The binder, a nanobody, covers a patch of its target that mixes two characters. Part of it is greasy and aromatic, lined with phenylalanine, tryptophan, valine and proline. Around this lie polar and charged stretches, with arginines on one side and a loop rich in glycine, aspartate and glutamate on another. The target is a cupin from Actinomycetes, possibly one domain of a longer protein. Every statement about binding here is read from modelled structures; nothing has been tested at the bench.

Target sequence: MSTQKQPTTATVKGPEEWFTGDAYFNAYYTGRAPSRVRLNLVRFTPGAHTAWHRHAVGQILHVTEGRGYVQSLGEDLVELHPGDTVYTPAGEWHWHGATADNFMCHLALWEAPTNSGDPETEWGDKLTDGQYPTDTTHTTS
Starting nanobody sequence: QVQLQESGGGLVQAGGSLRLSCAVSGIDIEDASLYWYRQAPGKQRELVAIIDDFDDISYADSAKGRFTISRDNTKNTVYLQMDNLKPEDTAVYYCNAQENFFSYWGQGTQVTVSS

In silico complex, binder last:
């Protein structure tokens, strides 16, 4: 058979080990061979964000609602708006989440690596003081 | 709650063998990518072996040919068979399971290889 509607999955809260504030996700699709895709909806409450992390084959974020941030280690902060698509490269440490005053929702897409010596996802430390922008006024407004 | 519990560590002579187990509850390991890591005193934690949810297996160069990762989905348990152990294999060994955004760690089990 060809086309199949995927079952609805329950919403699961992101673990406190890897998320600051409240974040929620739904698994939309987990690939079966030959597909290796992971597709999720992620919803961050205002101020909520991930710890530093990286993916062996990179990660795509596609923003559906709200306003958020993404930042690679050692790079400038990038603000996210609905319709934006961002790719964080393979092995690159980054974090992402909502702005202090808005929800942020995005699709997350990444892949299980094939015959890689690297883990699919590696989690690092939570953000420390000063790494997350707490000012709700934008620098360009 | 997801829990991972390692066992099977201990003291062994060089050239010997140990089998580590990691009992998992709260998720089905069939749907997870499973990892063994180790951390020797004063060193960074390093990846040792992978078995993913496609049954693709990978090893660190230091483990190839001596270590074997496997799993038993009916017992929800992942294993690391360690053969021809060397003193440099002395470390705390951790299992890790990844399912979607979640990454879960065990508490670790000590492996000590004496000369």
């Amino acid at each position: 058979m060809s086309t199949q509607k995927q079952p609805t999955t329950a919403t699961v809260k992101g673990p406190e080990e890897w998320f600051t504030g409240d974040a929620y996700f739904n698994a939309y699709y987990t690939g079966r061979a030959p597909s290796r895709v992971r597709l999720n909806l992620v919803r961050f409450t205002p101020g909520a964000h991930t710890a530093w992390h990286r993916h062996a084959v990179g990660q795509i974020l596609h923003v559906t609602e709200g306003r958020g941030y993404v930042q690679s280690l050692g790079e400038d902060l990038v603000e996210l708006h609905p319709g934006d698509t961002v790719y964080t490269p393979a092995g690159e440490w980054h974090w992402h989440g909502a702005t202090a005053d808005n929800f942020m929702c995005h699709l997350a897409l990444w892949e299980a690596p094939t015959n890689s010596g690297d883990p699919e996802t590696e989690w690092g430390d939570k953000l420390t003081d000063g790494q997350y922008p707490t000012d709700t006024t934008h620098t360009t407004s | 709650q997801v829990q991972l519990q390692e066992s099977g560590g201990g003291l062994v002579q060089a050239g010997g063998s140990l089998r580590l187990s990691c009992a998992v509850s709260g998720i089905d390991i069939e749907d997870a990518s499973l990892y063994w890591y180790r951390q020797a005193p004063g060193k960074q934690r390093e990846l040792v072996a992978i078995i993913d949810d496609f049954d693709d297996i990978s090893y660190a160069d230091s483990a190839k040919g001596r270590f074997t990762i496997s799993r038993d989905n009916t017992k929800n348990t992942v294993y690391l068979q360690m053969d021809n152990l060397k003193p440099e294999d002395t470390a705390v060994y951790y299992c890790n399971a990844q399912e979607n955004f979640f990454s879960y760690w065990g508490q670790g089990t000590q492996v000590t290889v004496s000369s």

Residues are numbered sequentially along each chain, not by an antibody scheme. In the starting model, the nanobody's third loop (CDR3) reaches the greasy area: its Phe101 packs among the target's Phe25, Asn40, Val42, Trp110 and Trp123, and its Phe102 sits on Val12, Gly14, Pro15 and neighbors. The second loop (CDR2) brings aspartates to the target's arginines. This design is the first baseline; a variant replaces it only when predicted to bind better.

The first variant edits tyrosine 35 to valine, in CDR1, and phenylalanine 101 to leucine, in CDR3. In the baseline, Tyr35 packs on the target's Pro119 and hydrogen-bonds to the backbone of its Glu120. Phe101 fills the aromatic area described above, and its backbone bonds to Trp123. How does this pair rate for affinity: positive, negative or null?

Negative, most likely, is the prediction, and the baseline stays. The model finds no placement it can trust, so there are no new contacts to read. One plausible factor is that valine's side chain cannot hydrogen-bond as tyrosine's does, but the two edits are not separated.

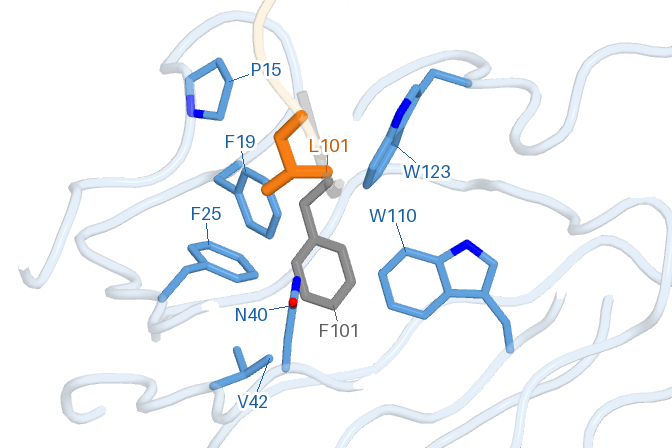
Phenylalanine 101 to leucine, with the old side chain in gray, the new one in orange and target residues, including Phe25, Trp110 and Trp123, in blue. The close-ups each come from a single predicted structure, whose polar contacts are dashed; only those that persist from model to model count as bonds in the text.

The next variant edits asparagine 100 to leucine and phenylalanine 101 to serine, side by side in CDR3. Asn100 hydrogen-bonds to the target's Asn40, while Phe101 has the aromatic contacts already described. What do these edits do to binding?

They are predicted to enhance it, and the variant becomes the baseline. The binder shifts in its pose. Leu100 now packs on the target's Val12 and Ala27, and Ser101 keeps the backbone hydrogen bond to Trp123 without the large ring. Tyr35 now bonds to Glu120 itself, and Ser33 to Arg38. A nonpolar leucine probably suits Val12 and Ala27, though the shift and the paired edits prevent any firm division of credit.

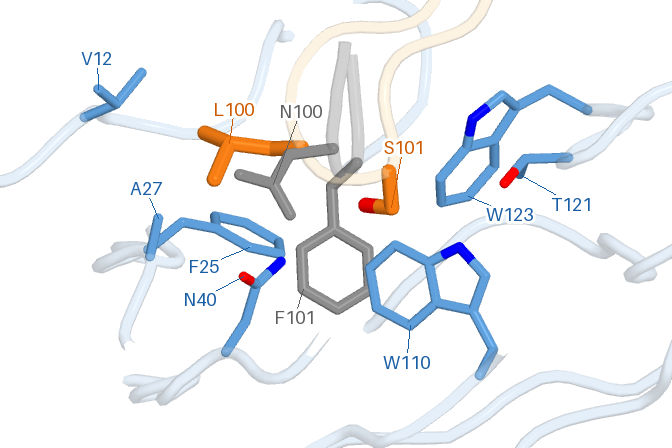
Asparagine 100 to leucine and phenylalanine 101 to serine, near the target's Val12, Ala27, Asn40 and Trp123.

Does predicted binding rise after leucine 100 to arginine together with phenylalanine 102 to valine? Both are in CDR3. In the baseline Leu100 touches Val12 and Ala27, and Phe102 packs on a broad group of target residues: Val12, Gly14, Pro15, Trp18, Phe19 and Phe25.

No, it is expected to fall, and by a large margin, so the baseline stays. The binder's position becomes too uncertain to interpret. A charged arginine is likely to be a poor match for nonpolar neighbors, and valine offers much less surface than phenylalanine; either could contribute.

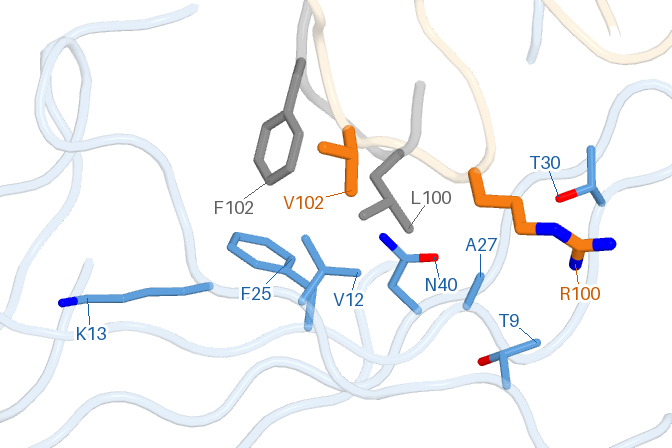
Leucine 100 to arginine and phenylalanine 102 to valine, with the target's Val12, Phe25 and Ala27 among the residues drawn.

Another variant edits aspartate 56 to leucine, in CDR2, and leucine 100 to phenylalanine, in CDR3. Asp56 forms a salt bridge with the target's Arg32, and Leu100 again sits on Val12 and Ala27. Is the pair positive, negative or null for affinity?

Negative, most likely, according to the model, and the baseline is kept. Leu56 now packs on Ala33, while Phe100 reaches Phe25 and Asn26 as well as Val12 and Ala27. The wider contact at position 100 does not rescue the variant. The likelier cost is at position 56, where an uncharged leucine cannot pair with arginine, but the test leaves this open.

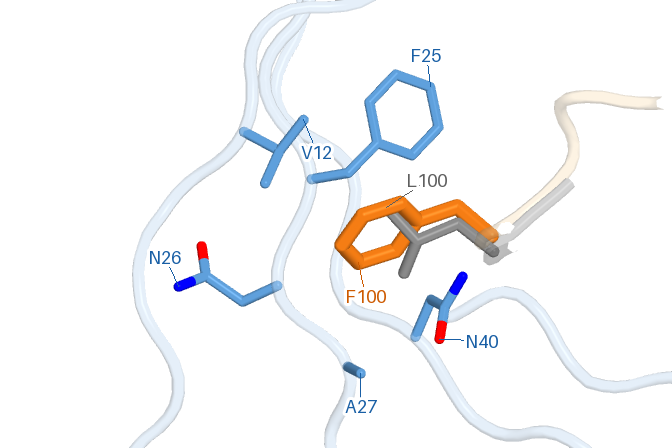
Leucine 100 to phenylalanine, beside the target's Val12, Phe25, Asn26 and Ala27.

What happens to binding when leucine 100 becomes tyrosine and phenylalanine 102 becomes valine? Leu100 still rests on the target's Val12 and Ala27, and Phe102 on the group running from Val12 to Phe25.

The pair is predicted to impair binding severely, so the baseline is unchanged. Again the model cannot place the binder reliably. Valine 102 has now appeared in two poor pairs, which makes the loss of the large aromatic side chain a reasonable suspect, though not an isolated one.

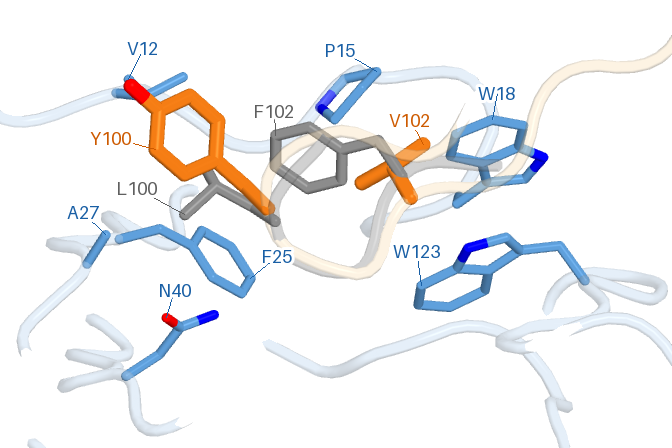
Leucine 100 to tyrosine and phenylalanine 102 to valine, laid onto the earlier design's pose, with the target's Val12, Pro15, Trp18 and Phe25 among the residues drawn.

Now a single edit: glutamine 98 to serine, at the start of CDR3. Gln98 packs on the target's Glu120 and hydrogen-bonds to both the side chain and the backbone of Thr121. Does predicted binding rise?

No, it stays about flat, and the baseline keeps its glutamine. Ser98 still packs on Glu120 but loses both bonds to Thr121, while Leu100 gains contact with Phe25. Perhaps that gain offsets the loss, or perhaps the bonds contribute little; the contacts cannot tell these apart.

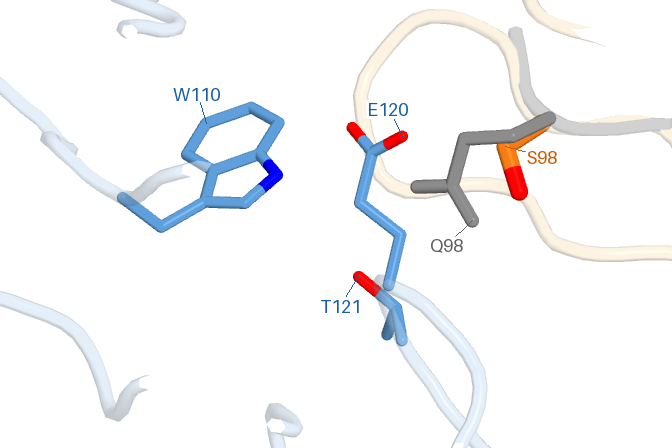
Glutamine 98 to serine, near the target's Glu120 and Thr121.

The next variant edits phenylalanine 54 to tyrosine, in CDR2, and glutamate 99 to tyrosine, in CDR3. Phe54 packs on the target's Thr30 and Arg32; Glu99 has no steady contact. Would this pair rate as positive, negative or null?

Positive, most likely, by prediction, and it becomes the new baseline. Tyr54 keeps the packing and adds a hydrogen bond to the backbone of Thr30. Tyr99 now packs on Val12. Tyrosine's hydroxyl, absent from phenylalanine, probably helps at 54, while at 99 an idle charged residue gives way to an aromatic one. Their shares cannot be split.

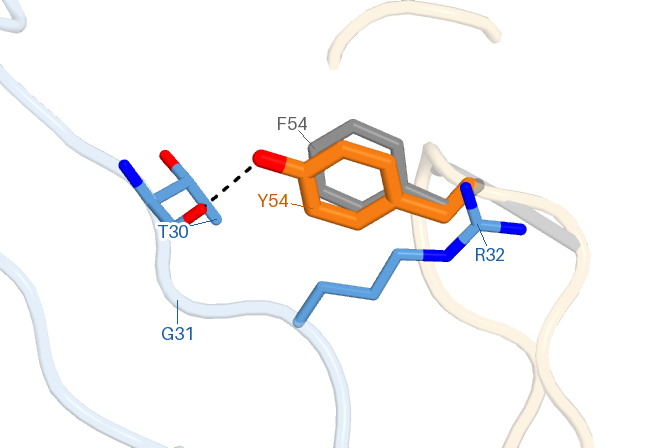
Phenylalanine 54 to tyrosine, beside the target's Thr30, Gly31 and Arg32.

What do aspartate 56 to glutamine and serine 101 to tryptophan do to binding? Asp56 packs on the target's Arg32 and forms a salt bridge with it. Ser101 contributes only its backbone bond to Trp123.

They are predicted to impair it badly, and the baseline stands. Yet Trp101 touches far more of the target, including Phe19, Phe25, Val42, Trp110 and Trp123, and bonds to Gln59. Elsewhere, Gln56 loses the salt bridge and packs on Ala33, and framework residues Tyr37 and Arg45 lose their contacts with Gly117. Losing the charge pair may matter, but the contacts alone do not account for so large a drop.

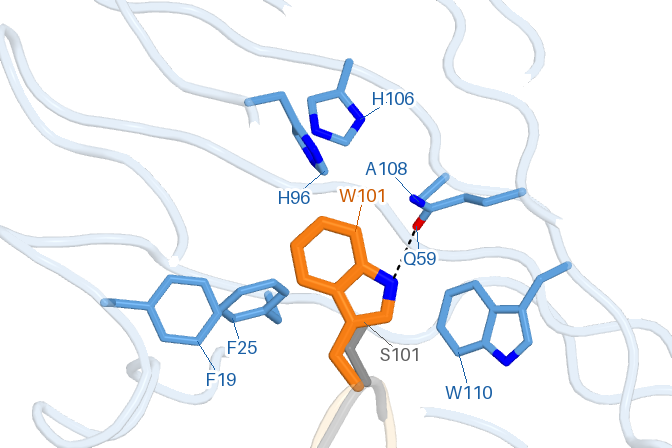
Serine 101 to tryptophan, among the target's Phe19, Phe25, Gln59 and Trp110.

Does binding rise after serine 103 to histidine, near the end of CDR3? Ser103 packs on the target's Thr121 and hydrogen-bonds to its backbone.

No, the prediction is that it falls, so serine stays in the baseline. His103 has no steady contact with the target, and the whole pose moves. Some contacts appear, including salt bridges from Glu30 to Arg32 and from Asp53 to Arg38, while the bonds of Ser33 to Arg38 and Tyr35 to Glu120 disappear. A bulkier ring may simply fit less well where the small serine sits.

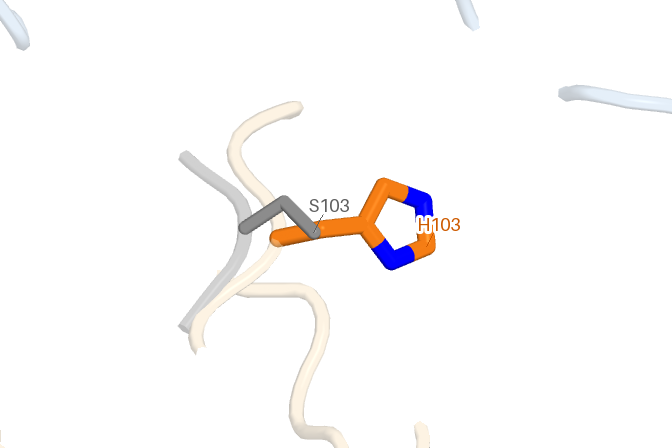
Serine 103 to histidine, with the old binder laid onto the new pose and no target residue close enough to be drawn.

Phenylalanine 102 to tyrosine comes next, and comes alone. Phe102 packs on the target's Gly14, Pro15, Trp18, Phe19 and Phe25. Positive, negative or null for affinity?

Negative, most likely, and the modelled loss is large; the baseline keeps phenylalanine. No dependable arrangement emerges, so the new contacts are unknown. The only chemical addition is a polar hydroxyl, which is probably unwelcome among these mostly nonpolar neighbors.

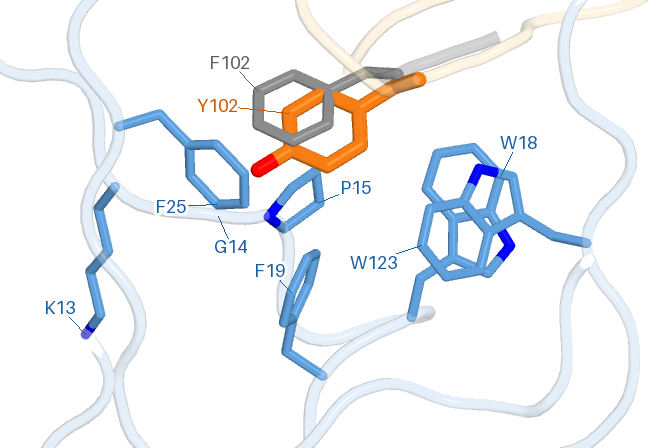
Phenylalanine 102 to tyrosine, near the target's Gly14, Pro15, Trp18, Phe19 and Phe25.

What is the effect of phenylalanine 102 to tryptophan with serine 103 to methionine? Phe102 has the same five target neighbors, and Ser103 packs on Thr121 and bonds to its backbone.

The pair is expected to impair binding strongly, and the baseline remains. The model again gives no placement worth interpreting. Both new side chains are larger, and methionine cannot replace serine's hydroxyl, so crowding and a lost bond are both possible reasons.

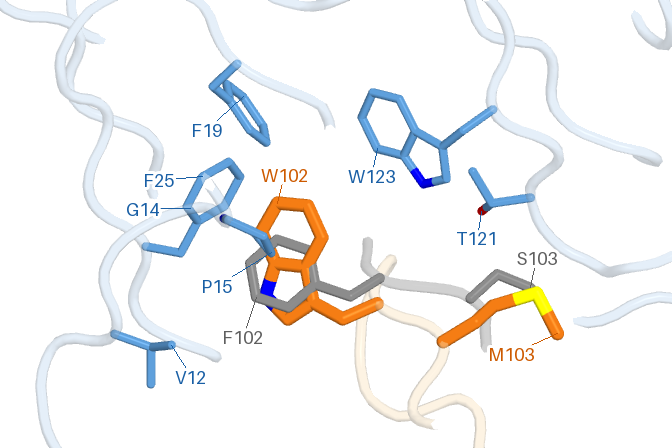
Phenylalanine 102 to tryptophan and serine 103 to methionine, with the target's Pro15, Phe19, Phe25 and Thr121 among the residues drawn.

The following variant edits aspartate 53 to isoleucine, in CDR2, and leucine 100 to valine, in CDR3. Asp53 has only a marginal contact with the target's Thr30, while Leu100 packs on Val12, Phe25 and Ala27. Does predicted binding rise?

Yes, it rises, and both edits are carried forward in a new baseline. Ile53 packs properly on Thr30. Val100 touches only Phe25, but neighboring Ser101 gains packing on Phe25 and a hydrogen bond to Asn40. The smaller valine may let Ser101 come closer, and isoleucine may use Thr30 better than aspartate does; the credit stays shared.

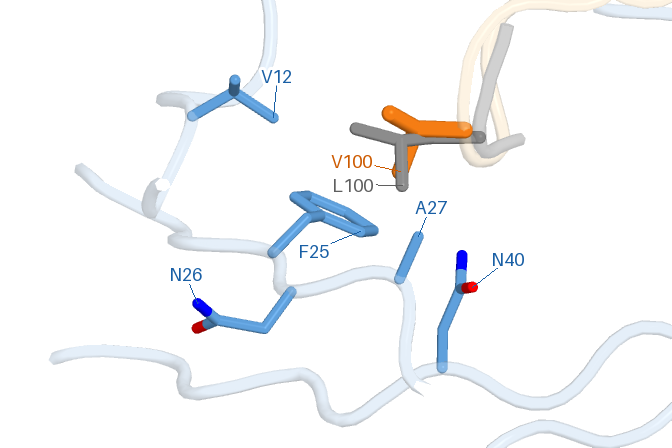
Leucine 100 to valine, near the target's Val12, Phe25, Ala27 and Asn40.

Consider tyrosine 54 to serine, in CDR2, with asparagine 96 to histidine, at the base of CDR3. Tyr54 packs on the target's Thr30 and Arg32 and bonds to the backbone of Thr30. Asn96 only grazes Pro119. How does the pair rate: positive, negative or null?

Negative, most likely, in the model's view, so the baseline holds. Ser54 keeps contact with Arg32 but loses Thr30 entirely, and Asp56 exchanges its salt bridge with Arg32 for a bond to the backbone of Ala33. His96 does pack on Pro119. Serine is probably too small to do tyrosine's work, though histidine's part is untested.

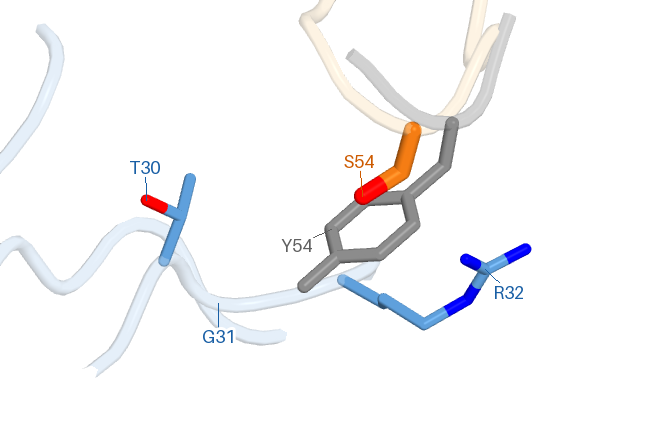
Tyrosine 54 to serine, beside the target's Thr30, Gly31 and Arg32.

What does serine 33 to isoleucine, a single edit in CDR1, do to binding? Ser33 hydrogen-bonds to the target's Arg38.

It is predicted to enhance binding, and isoleucine joins the baseline. Ile33 packs on Arg38 instead of bonding to it. The larger nonpolar side chain may offer more contact surface than serine, but one contact replacing another explains the gain only loosely.

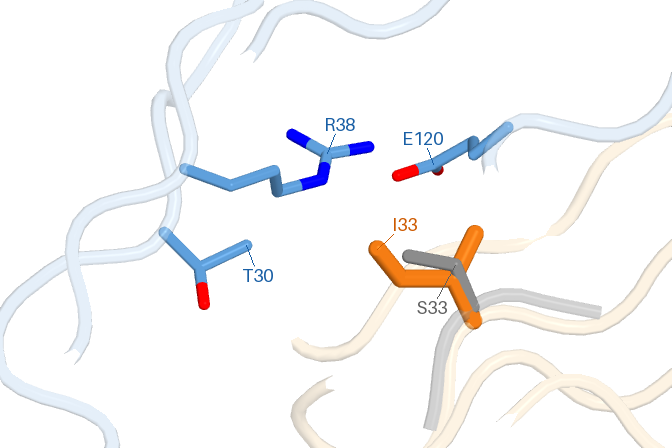
Serine 33 to isoleucine, near the target's Thr30, Arg38 and Glu120.

Does binding rise after leucine 34 to methionine, in CDR1, and isoleucine 57 to threonine, in CDR2? Neither old residue has a steady contact with the target.

No, it is predicted to stay flat, and the baseline is unchanged. The new residues make no steady contact either, which fits the absence of a clear effect.

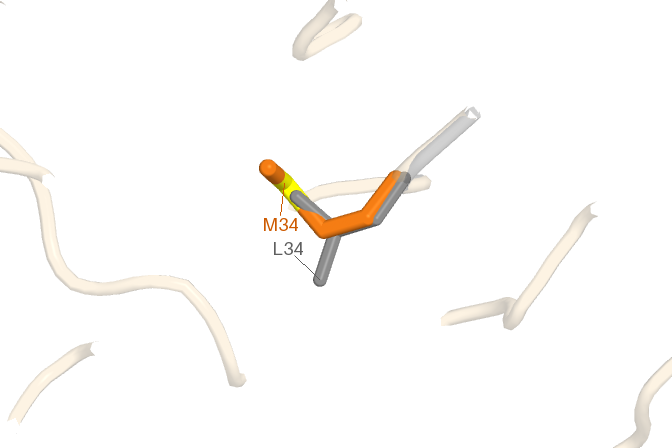
Leucine 34 to methionine, with no target residue close enough to be drawn.

Aspartate 28 to alanine and isoleucine 29 to valine also lie in CDR1, and neither old residue steadily touches the target. Is this pair positive, negative or null?

Null, most likely, as far as the model can tell, and the baseline stays. Ala28 and Val29 are equally remote. Ile33 loses its packing on Arg38 in this model, yet the prediction hardly moves, so that contact may not be decisive by itself.

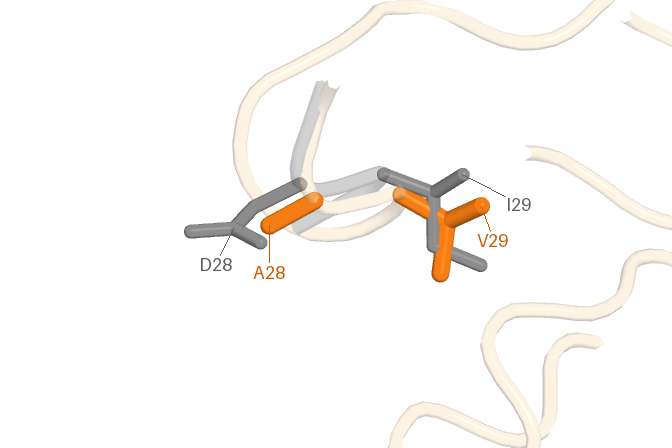
Aspartate 28 to alanine and isoleucine 29 to valine, with no target residue close enough to be drawn.

What do tyrosine 99 to lysine and serine 103 to leucine, both in CDR3, do to binding? Tyr99 packs on the target's Val12, and Ser103 packs on Thr121 and bonds to its backbone.

They are predicted to impair it, and the baseline is retained. Lys99 hardly meets Val12. Leu103 packs on Pro119 and Thr121 but cannot make serine's hydrogen bond. Some contacts appear nearby, such as Ser101 on Trp110, without compensating. Charge beside a nonpolar valine and the lost bond are both likely costs.

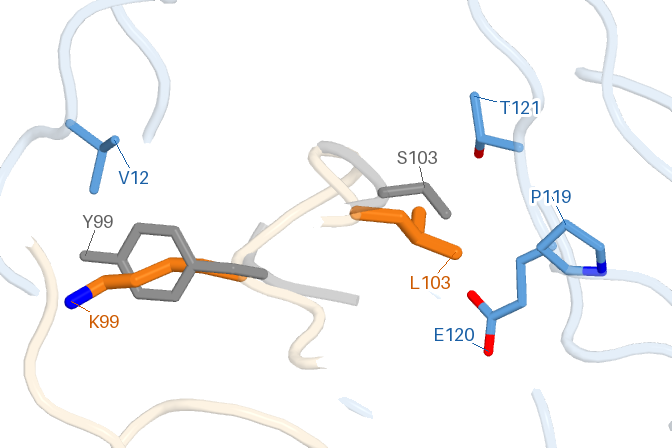
Tyrosine 99 to lysine and serine 103 to leucine, near the target's Val12, Pro119 and Thr121.

The best design overall is therefore the one that gains isoleucine 33. It differs from the start by Ile33, Ile53, Tyr54, Tyr99, Val100 and Ser101, and is predicted to bind far better than the starting nanobody.

Final nanobody sequence: QVQLQESGGGLVQAGGSLRLSCAVSGIDIEDAILYWYRQAPGKQRELVAIIDIYDDISYADSAKGRFTISRDNTKNTVYLQMDNLKPEDTAVYYCNAQYVSFSYWGQGTQVTVSS

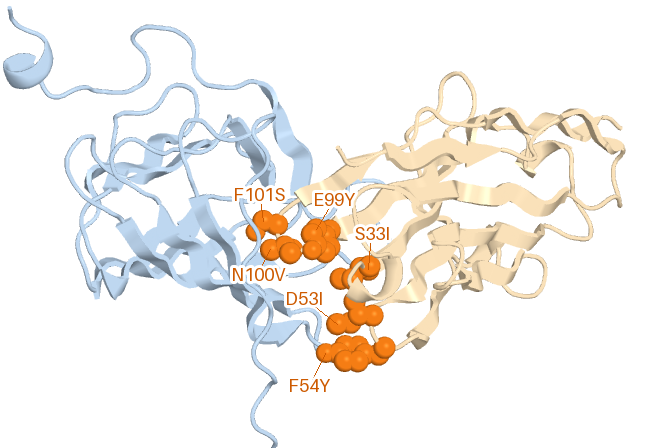
The whole final complex, with the target in pale blue, the binder in pale orange and the side chains that differ from the start as orange spheres.

What, then, does this target want from a binder? The predictions favor a CDR3 that places phenylalanine at 102, against Gly14, Pro15, Trp18, Phe19 and Phe25. Tyrosine alone is costly there, and valine and tryptophan appear only in losing pairs. Next to it, position 103 favors a small serine that can bond to the backbone of Thr121: histidine alone does worse, and leucine and methionine do no better in their pairs.

Position 100 seems to want a modest nonpolar side chain. Leucine and valine occur in improved designs, while arginine, tyrosine and phenylalanine occur only in weaker ones, always with a second edit. Serine at 101 works with its backbone bond to Trp123, and the tryptophan variant warns that more contacts need not mean better predicted binding. Tyrosine at 99 looks preferable to lysine beside Val12, though neither change is isolated.

In CDR2, the models favor tyrosine at 54 for Thr30 and Arg32, isoleucine at 53 for Thr30, and a negative charge at 56 for Arg32; all three lessons rest on paired edits. In CDR1, isoleucine at 33 has support from a single edit, and keeping tyrosine at 35 is the cautious choice. Position 98 tolerates serine, and the edits tried at 28, 29, 34 and 57, away from the target, change little. What to avoid is clearest at the greasy patch: added polarity or charge, and lost or excess bulk around Phe102.